The target is a topoisomerase C-terminal repeat-containing protein from Arsenophonus sp.

Target sequence: IGQNLKIDTATTHQTGSAMCCPNCDKALLDKPKLVVCEAQCGFKIWKTVCEKTLTTKQVETLVKKGKTGIIKGFKSKAGKNFDAALILKDKTTGAIKFEFENNREIT

Starting binder: PSEREIRRMARRIDRAIRRLRRMTSPTALREIEINLERVITLINFVMDMIERDPDNKELEKLIHFLNYQRMDLSMMRVRLMAILAARAAAASNS

The predicted pose of the binder on its target:
């Protein structure tokens, strides 16, 4: 009972996840461990940073807006938790850098 | 650059991080920023290598190590900028 399927064959999710390369406007390929431009223009993003793997949504935000919101739960090498935003530093290479909430977290 | 050269450069950056962590001069800030650019460049080289050898766990360990260096340098930069700003403010009040 109640096992049946409903086939979500509606195409509502088809294009909402597509990401465009900020360097050349071609599609980005979402591979298991990195995102890379299909045109091989040099743009790529490694998905795992400090034990946190970026979600597809976080990568989309980074690519489209150049910056994520604060991501919680990064771990330092010593195992200490920290939170930070990521900034797309270079649209040509996909290089990213951390942006910390404020200077009050300096310890 | 070869994987061996990248690893040698990463070790040099690691030693620089250890030395720079205790320093609070404007010269140290410049050195931190230089090493941050170096580690970002190394991450790009390793990603290129991973694309050619996608299941190489040693390259994955290397890129994760470089990401920790990027985090360390980023935090050190923010901390040192705050220290230098505080010193400038204190000097203005005396």
């Amino acid at each position: 009972i109640g096992q049946n399927l409903k086939i979500d064959t509606a195409t509502t999710h088809q294009t909402g996840s597509a990401m465009c390369c900020p360097n050349c406007d071609k599609a980005l390929l979402d591979k298991p461990k990195l995102v890379v431009c299909e045109a091989q223009c040099g743009f790529k993003i490694w998905k795992t940073v400090c034990e946190k793997t970026l979600t597809t949504k976080q990568v989309e935000t980074l690519v489209k807006k150049g910056k994520t919101g604060i991501i919680k739960g990064f771990k330092s090498k010593a195992g200490k938790n920290f939170d930070a935003a990521l900034i797309l530093k270079d649209k040509t290479t996909g290089a990213i850098k951390f942006e910390f909430e404020n200077n009050r977290e300096i310890t | 650059p070869s994987e061996r050269e990248i690893r040698r450069m990463a070790r040099r950056i690691d030693r620089a991080i250890r030395r720079l962590r205790r320093m609070t001069s404007p010269t140290a800030l410049r050195e931190i920023e230089i090493n941050l650019e170096r580690v970002i460049t190394l991450i790009n080289f390793v990603m290129d290598m991973i694309e050619r050898d996608p299941d190489n766990k040693e390259l994955e360990k290397l890129i994760h190590f470089l990401n920790y260096q990027r985090m360390d340098l980023s935090m050190m930069r923010v901390r040192l900028m705050a220290i230098l700003a505080a010193r400038a403010a204190a000097a203005s009040n005396s």

All structures and binding outcomes described here are computed predictions, not measurements.

## Variant 1: D14E

Binder D14, on helix 1, has no stable contact with the target. Lengthening it to glutamate is predicted to be harmless, and the starting design remains the incumbent. E14 reaches target K77 to form a salt bridge, which apparently adds little alone.

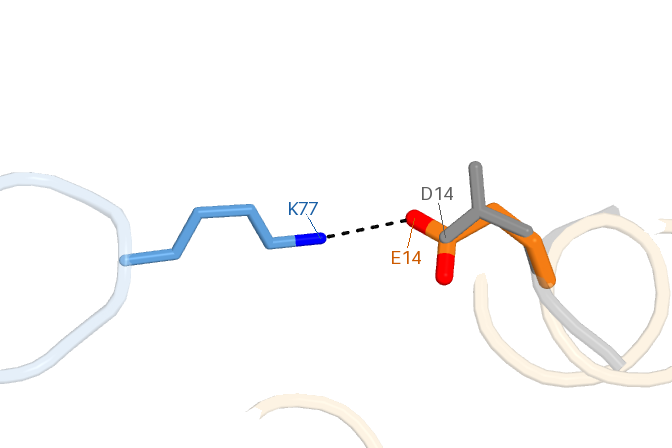
D14E beside target K77, with the old side chain in gray, the new one in orange and the target in blue. Dashes in these pictures mark polar contacts in a single prediction; some don't hold up in repeat predictions, and the text doesn't count them.

## Variant 2: D14E/R70Y

D14E returns with an edit to helix 3, where R70 lies against target I96 and F98 and hydrogen-bonds to the I96 backbone. The predicted effect is positive, and both edits enter the incumbent.

E14 again pairs with target K77, while Y70 keeps the backbone bond and touches target K97 and F98. Binder I40 gains contact with target A95, and binder N67 loses its bond to the target T48 backbone. Since D14E alone is neutral, R70Y probably drives the gain, perhaps because an uncharged side chain better suits a nonpolar patch flanked by lysines.

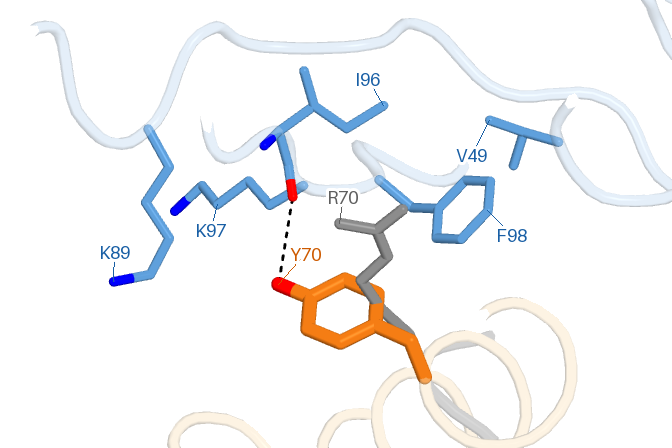
R70Y with target V49, K89, I96, K97 and F98.

## Variant 3: I63R/M71L

On helix 3, I63 rests on target W46, and M71 sits among target C50, S76, F82 and F98. The variant ranks far lower, with no reliable placement on the target. A charge beside W46 or a poorly fitting branched leucine could be responsible, but the two cannot be separated.

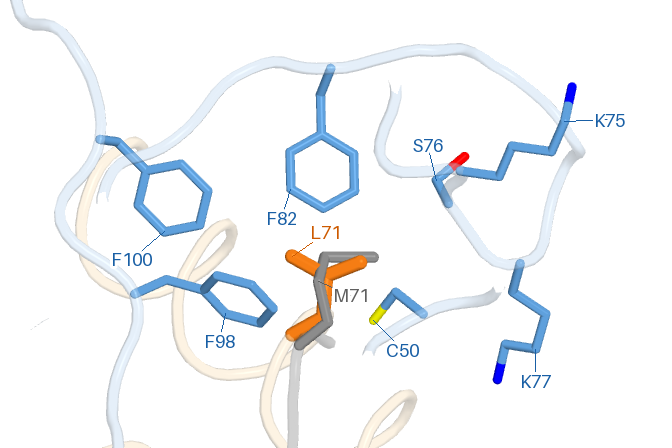
M71L amid target C50, S76, F82 and F98.

## Variant 4: F65L/S74R

Also on helix 3, F65 grazes target K77 and S74 meets target F100. The predicted effect is strongly negative, and the binding arrangement becomes uncertain. Because F65 is peripheral, crowding by the long arginine is the likelier, though unproven, cause.

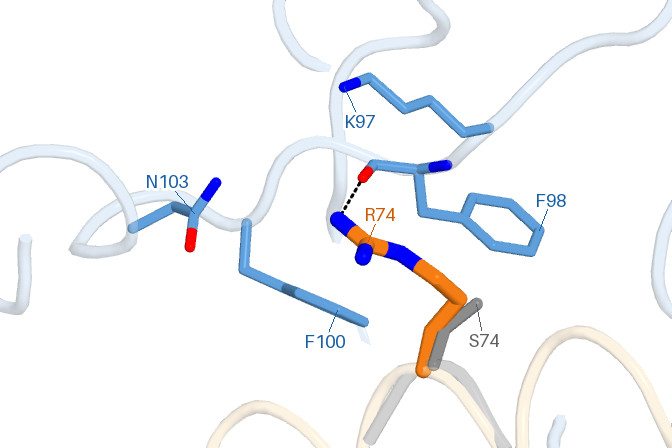
S74R near target K97, F98 and F100.

## Variant 5: D48I/S74V

D48, on helix 2, forms a salt bridge with target K44, while binder S74 adjoins target F100. These edits are predicted to be very harmful, leaving no trustworthy model of the complex. The lost charge pair, a branched valine in a tight space, or both may be to blame.

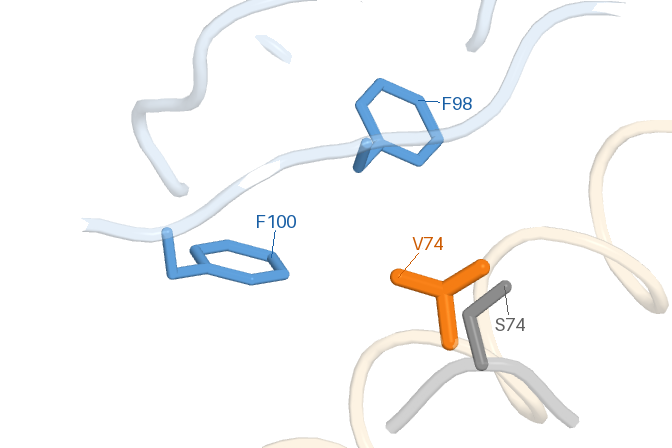
S74V beside target F98 and F100.

## Variant 6: M75L

M75, on helix 3, leans on target F100. The variant ranks about level with the incumbent and is not kept. L75 touches target F82 as well as F100, binder M47 reaches target L34, and binder D72 pairs with target K77, while binder Y68 leaves target S76. Either hydrophobic side chain seems adequate here.

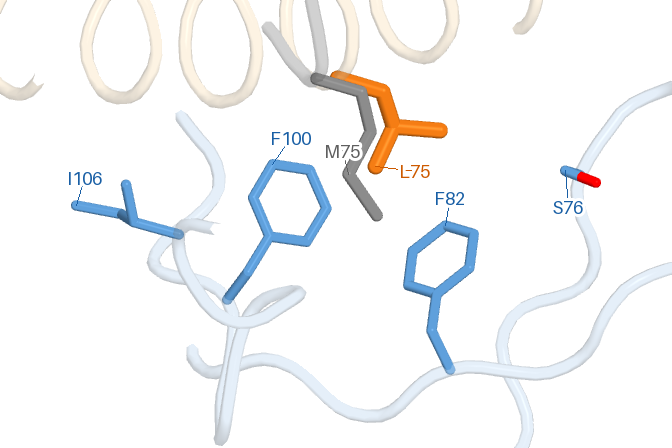
M75L with target S76, F82, F100 and I106.

## Variant 7: R22G/M47A

R22, on helix 1, has no lasting target contact, whereas M47, on helix 2, spans target K44, I45 and W46. The pair ranks far lower and cannot be placed with confidence. Alanine probably leaves that target strand uncovered, although glycine could also destabilize helix 1.

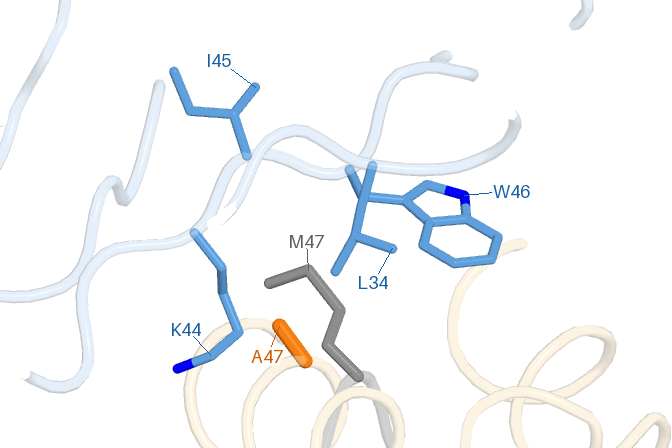
M47A opposite target L34, K44, I45 and W46.

## Variant 8: E51L

Binder E51, on helix 2, forms a salt bridge with target K31 and touches target L34. Leucine is predicted to be helpful and joins the incumbent.

L51 nestles against target K31, L34 and V36, suggesting that this surface rewards nonpolar contact more than a charge pair. Binder M47 also reaches target L34, binder N44 hydrogen-bonds to target K44, and binder N67 regains its bond to the target T48 backbone.

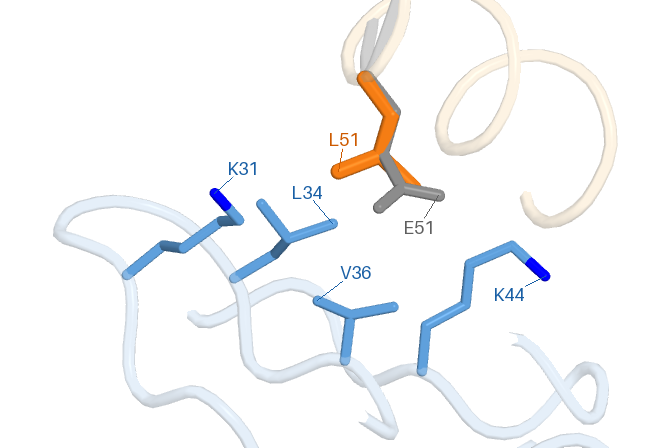
Binder E51L with target K31, L34, V36 and K44.

## Variant 9: F65V/Y68F

Binder F65 only brushes target K77. Binder Y68 lies along target C50, S76 and K77 and hydrogen-bonds to target E51. Together the edits have a negative predicted effect.

F68 keeps those neighbors but lacks the hydrogen bond, and V65 makes no stable contact. Binder H64 loses its hold on target W46, as does binder N67 on target V49. The missing hydroxyl may matter, or valine, a poor helix former, may disturb helix 3.

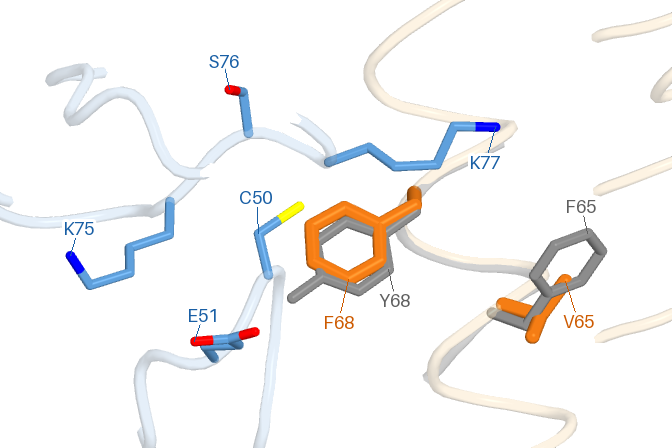
F65V/Y68F near target C50, E51, S76 and K77.

## Variant 10: N67I/M71A

On helix 3, N67 bonds to the target T48 backbone and touches target V49. One turn along, M71 contacts target C50, S76, F82 and F98. This variant ranks higher and becomes the incumbent.

I67 trades the hydrogen bond for nonpolar contact with target W46 and V49. A71 retains only target F82 and F98, and binder I40 parts from target A95. Better hydrophobic cover at 67 or relief of crowding at 71 could explain the gain, but neither edit is tested alone.

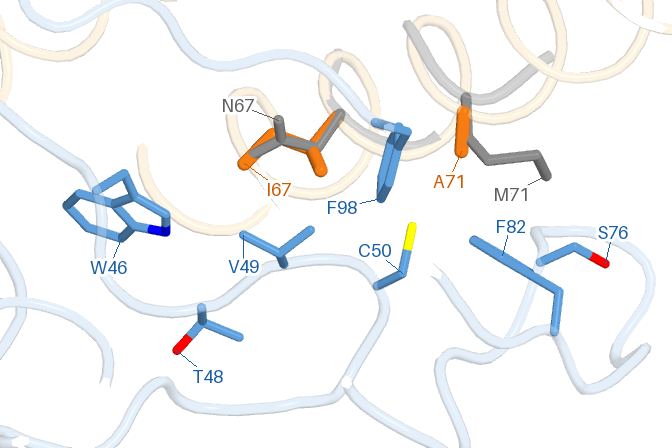
N67I/M71A with target W46, T48, V49, F82 and F98.

## Variant 11: M47Y/I67Y

Binder M47 covers target L34, K44, I45 and W46, and binder I67 meets target W46 and V49. The two tyrosines are predicted to be harmful.

Y47 retains only target K44, and neighboring binder L51 loses target K31 and L34. Y67 keeps its partners and adds target I96. The losses cluster around position 47, suggesting that a rigid ring fits there less well than flexible methionine, though Y67 may contribute.

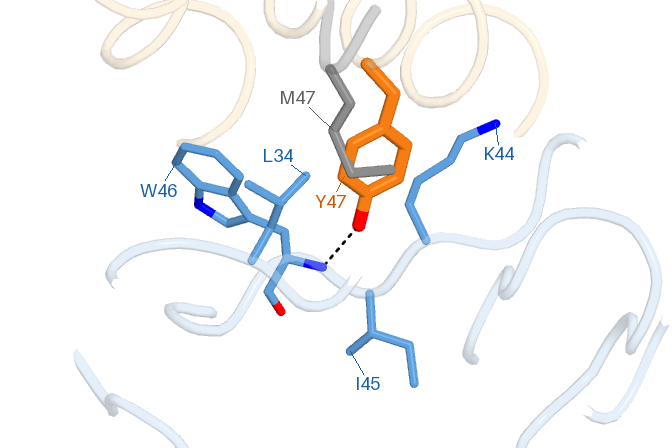
M47Y beside target L34, K44, I45 and W46.

## Variant 12: Y68W

Binder Y68 contacts target C50, S76 and K77, with a hydrogen bond to target E51. Tryptophan leaves the ranking essentially unchanged, so tyrosine stays. W68 touches the same residues and bonds to the target K75 backbone instead, so one polar link may substitute for the other.

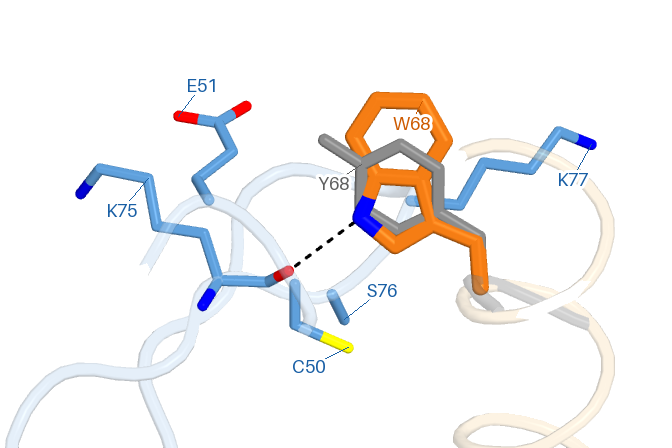
Y68W with target C50, E51, K75, S76 and K77.

## Variant 13: D48E

Binder D48 pairs with target K44. The predicted effect of extending it is neutral, and the incumbent stands. E48 preserves the salt bridge and lies against the lysine, while binder M47 loses target I45 and binder L51 loses target K31. Either acid appears to serve.

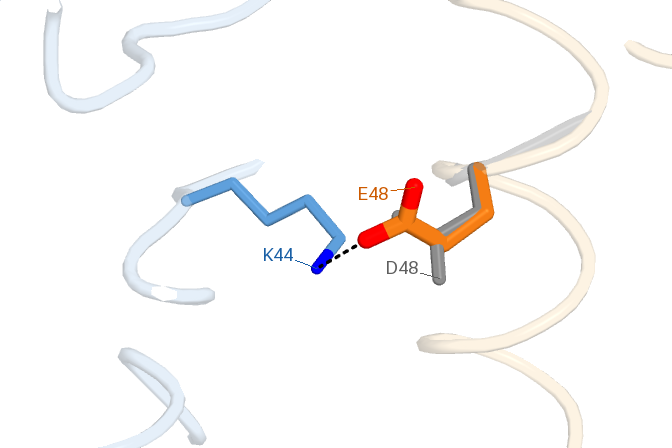
D48E next to target K44.

## Variant 14: Y70P/R79Q

On helix 3, Y70 rests against target K97 and F98, and R79 skims target T107. The variant ranks lower. P70 hardly reaches target F98, Q79 has no stable partner, and binder I67 loses target W46. Proline is the likelier cause, since it both removes the ring and interrupts the helix's backbone hydrogen bonding.

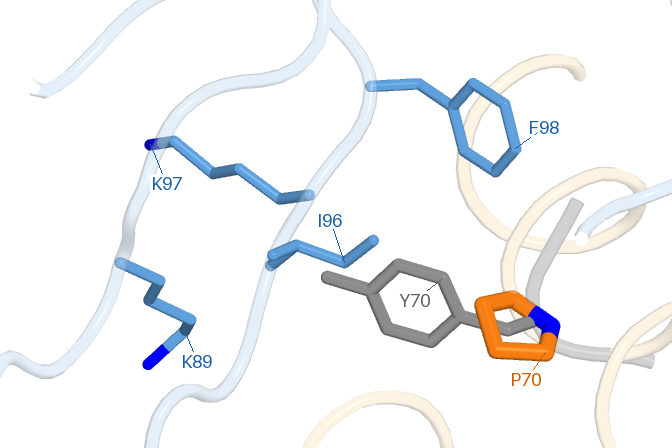
Y70P near target K89, I96, K97 and F98.

## Variant 15: I50V/Y70F

I50, on helix 2, touches target W46, and binder Y70 touches target K97 and F98. Trimming both is predicted to be harmless, but neither edit is carried forward. V50 still reaches W46 and F70 adds target I96, while binder M47 and A71 lose target I45 and F82, respectively. The hydroxyl at 70 looks dispensable.

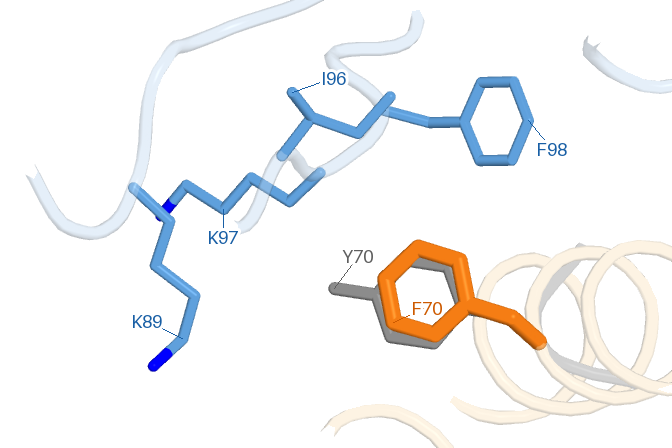
Y70F with target K89, I96, K97 and F98.

## Variant 16: Y70V

Valine replaces the binder ring that lies over target K97 and F98. The design ranks about the same, and Y70 is retained. V70 contacts only F98, which binder S74 now also touches. A modest nonpolar contact apparently suffices here, even without an aromatic ring.

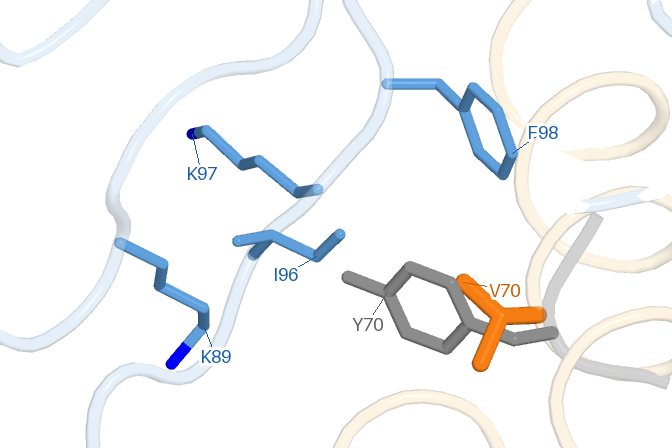
Y70V beside target K89, I96, K97 and F98.

## Variant 17: Y68W/S74L

Binder Y68 engages target C50, E51, S76 and K77, and binder S74 sits against target F100. The predicted effect is negative.

W68 makes the same contacts as in variant 12, where it is harmless, which points to S74L. L74 touches target K97 instead of F100. Binder Y70 loses target F98, binder M47 loses target I45, and the salt bridge from binder E37 to target K89 breaks. The larger side chain probably pushes this part of the interface out of position.

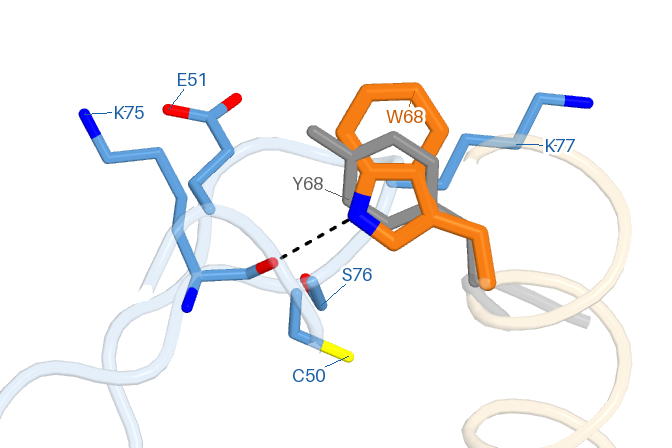
Y68W among target C50, E51, K75, S76 and K77.

## The final design

The best design is variant 10, which carries D14E/E51L/N67I/R70Y/M71A. It ranks far higher than the start, and its interface is predicted with confidence.

Final binder: PSEREIRRMARRIERAIRRLRRMTSPTALREIEINLERVITLINFVMDMILRDPDNKELEKLIHFLIYQYADLSMMRVRLMAILAARAAAASNS

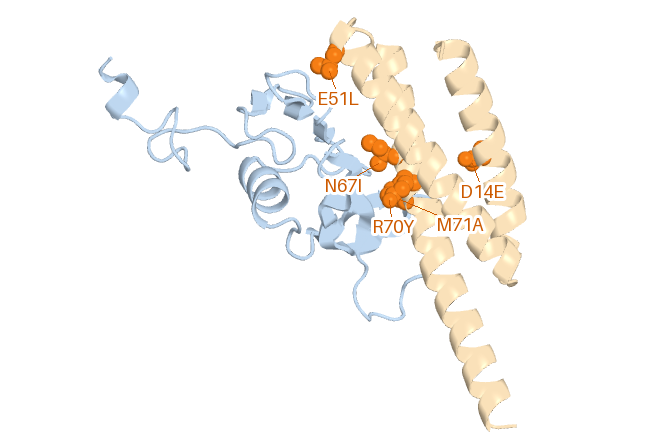
The final complex, with the target in pale blue, the binder in pale orange and the side chains that differ from the start as orange spheres.

## What the target wants

The predictions favor a largely hydrophobic face on helices 2 and 3. Binder M47, I50, I63, H64 and I67 gather around target W46, and leucine at binder position 51 extends the cover to target L34 and V36. Binder Y70, A71, S74, M75 and V78 meet the aromatic patch of target F82, F98 and F100. Position 70 accepts tyrosine, phenylalanine or valine, and 75 accepts methionine or leucine. Position 68 does best with an aromatic that can donate a hydrogen bond, while I67 and A71 are supported only as a pair.

Around this core, binder acids meet target lysines: E14 and D72 with K77, E37 with K89, D48 with K44, and E60 with K33. Adding such a pair does not by itself improve predicted binding.

The predictions argue against enlarging binder S74, replacing M47 with alanine or tyrosine, or putting proline at 70. I63R, M71L, D48I and Y68F also deserve caution. All these warnings come from paired edits, and the best supported is to keep position 74 small.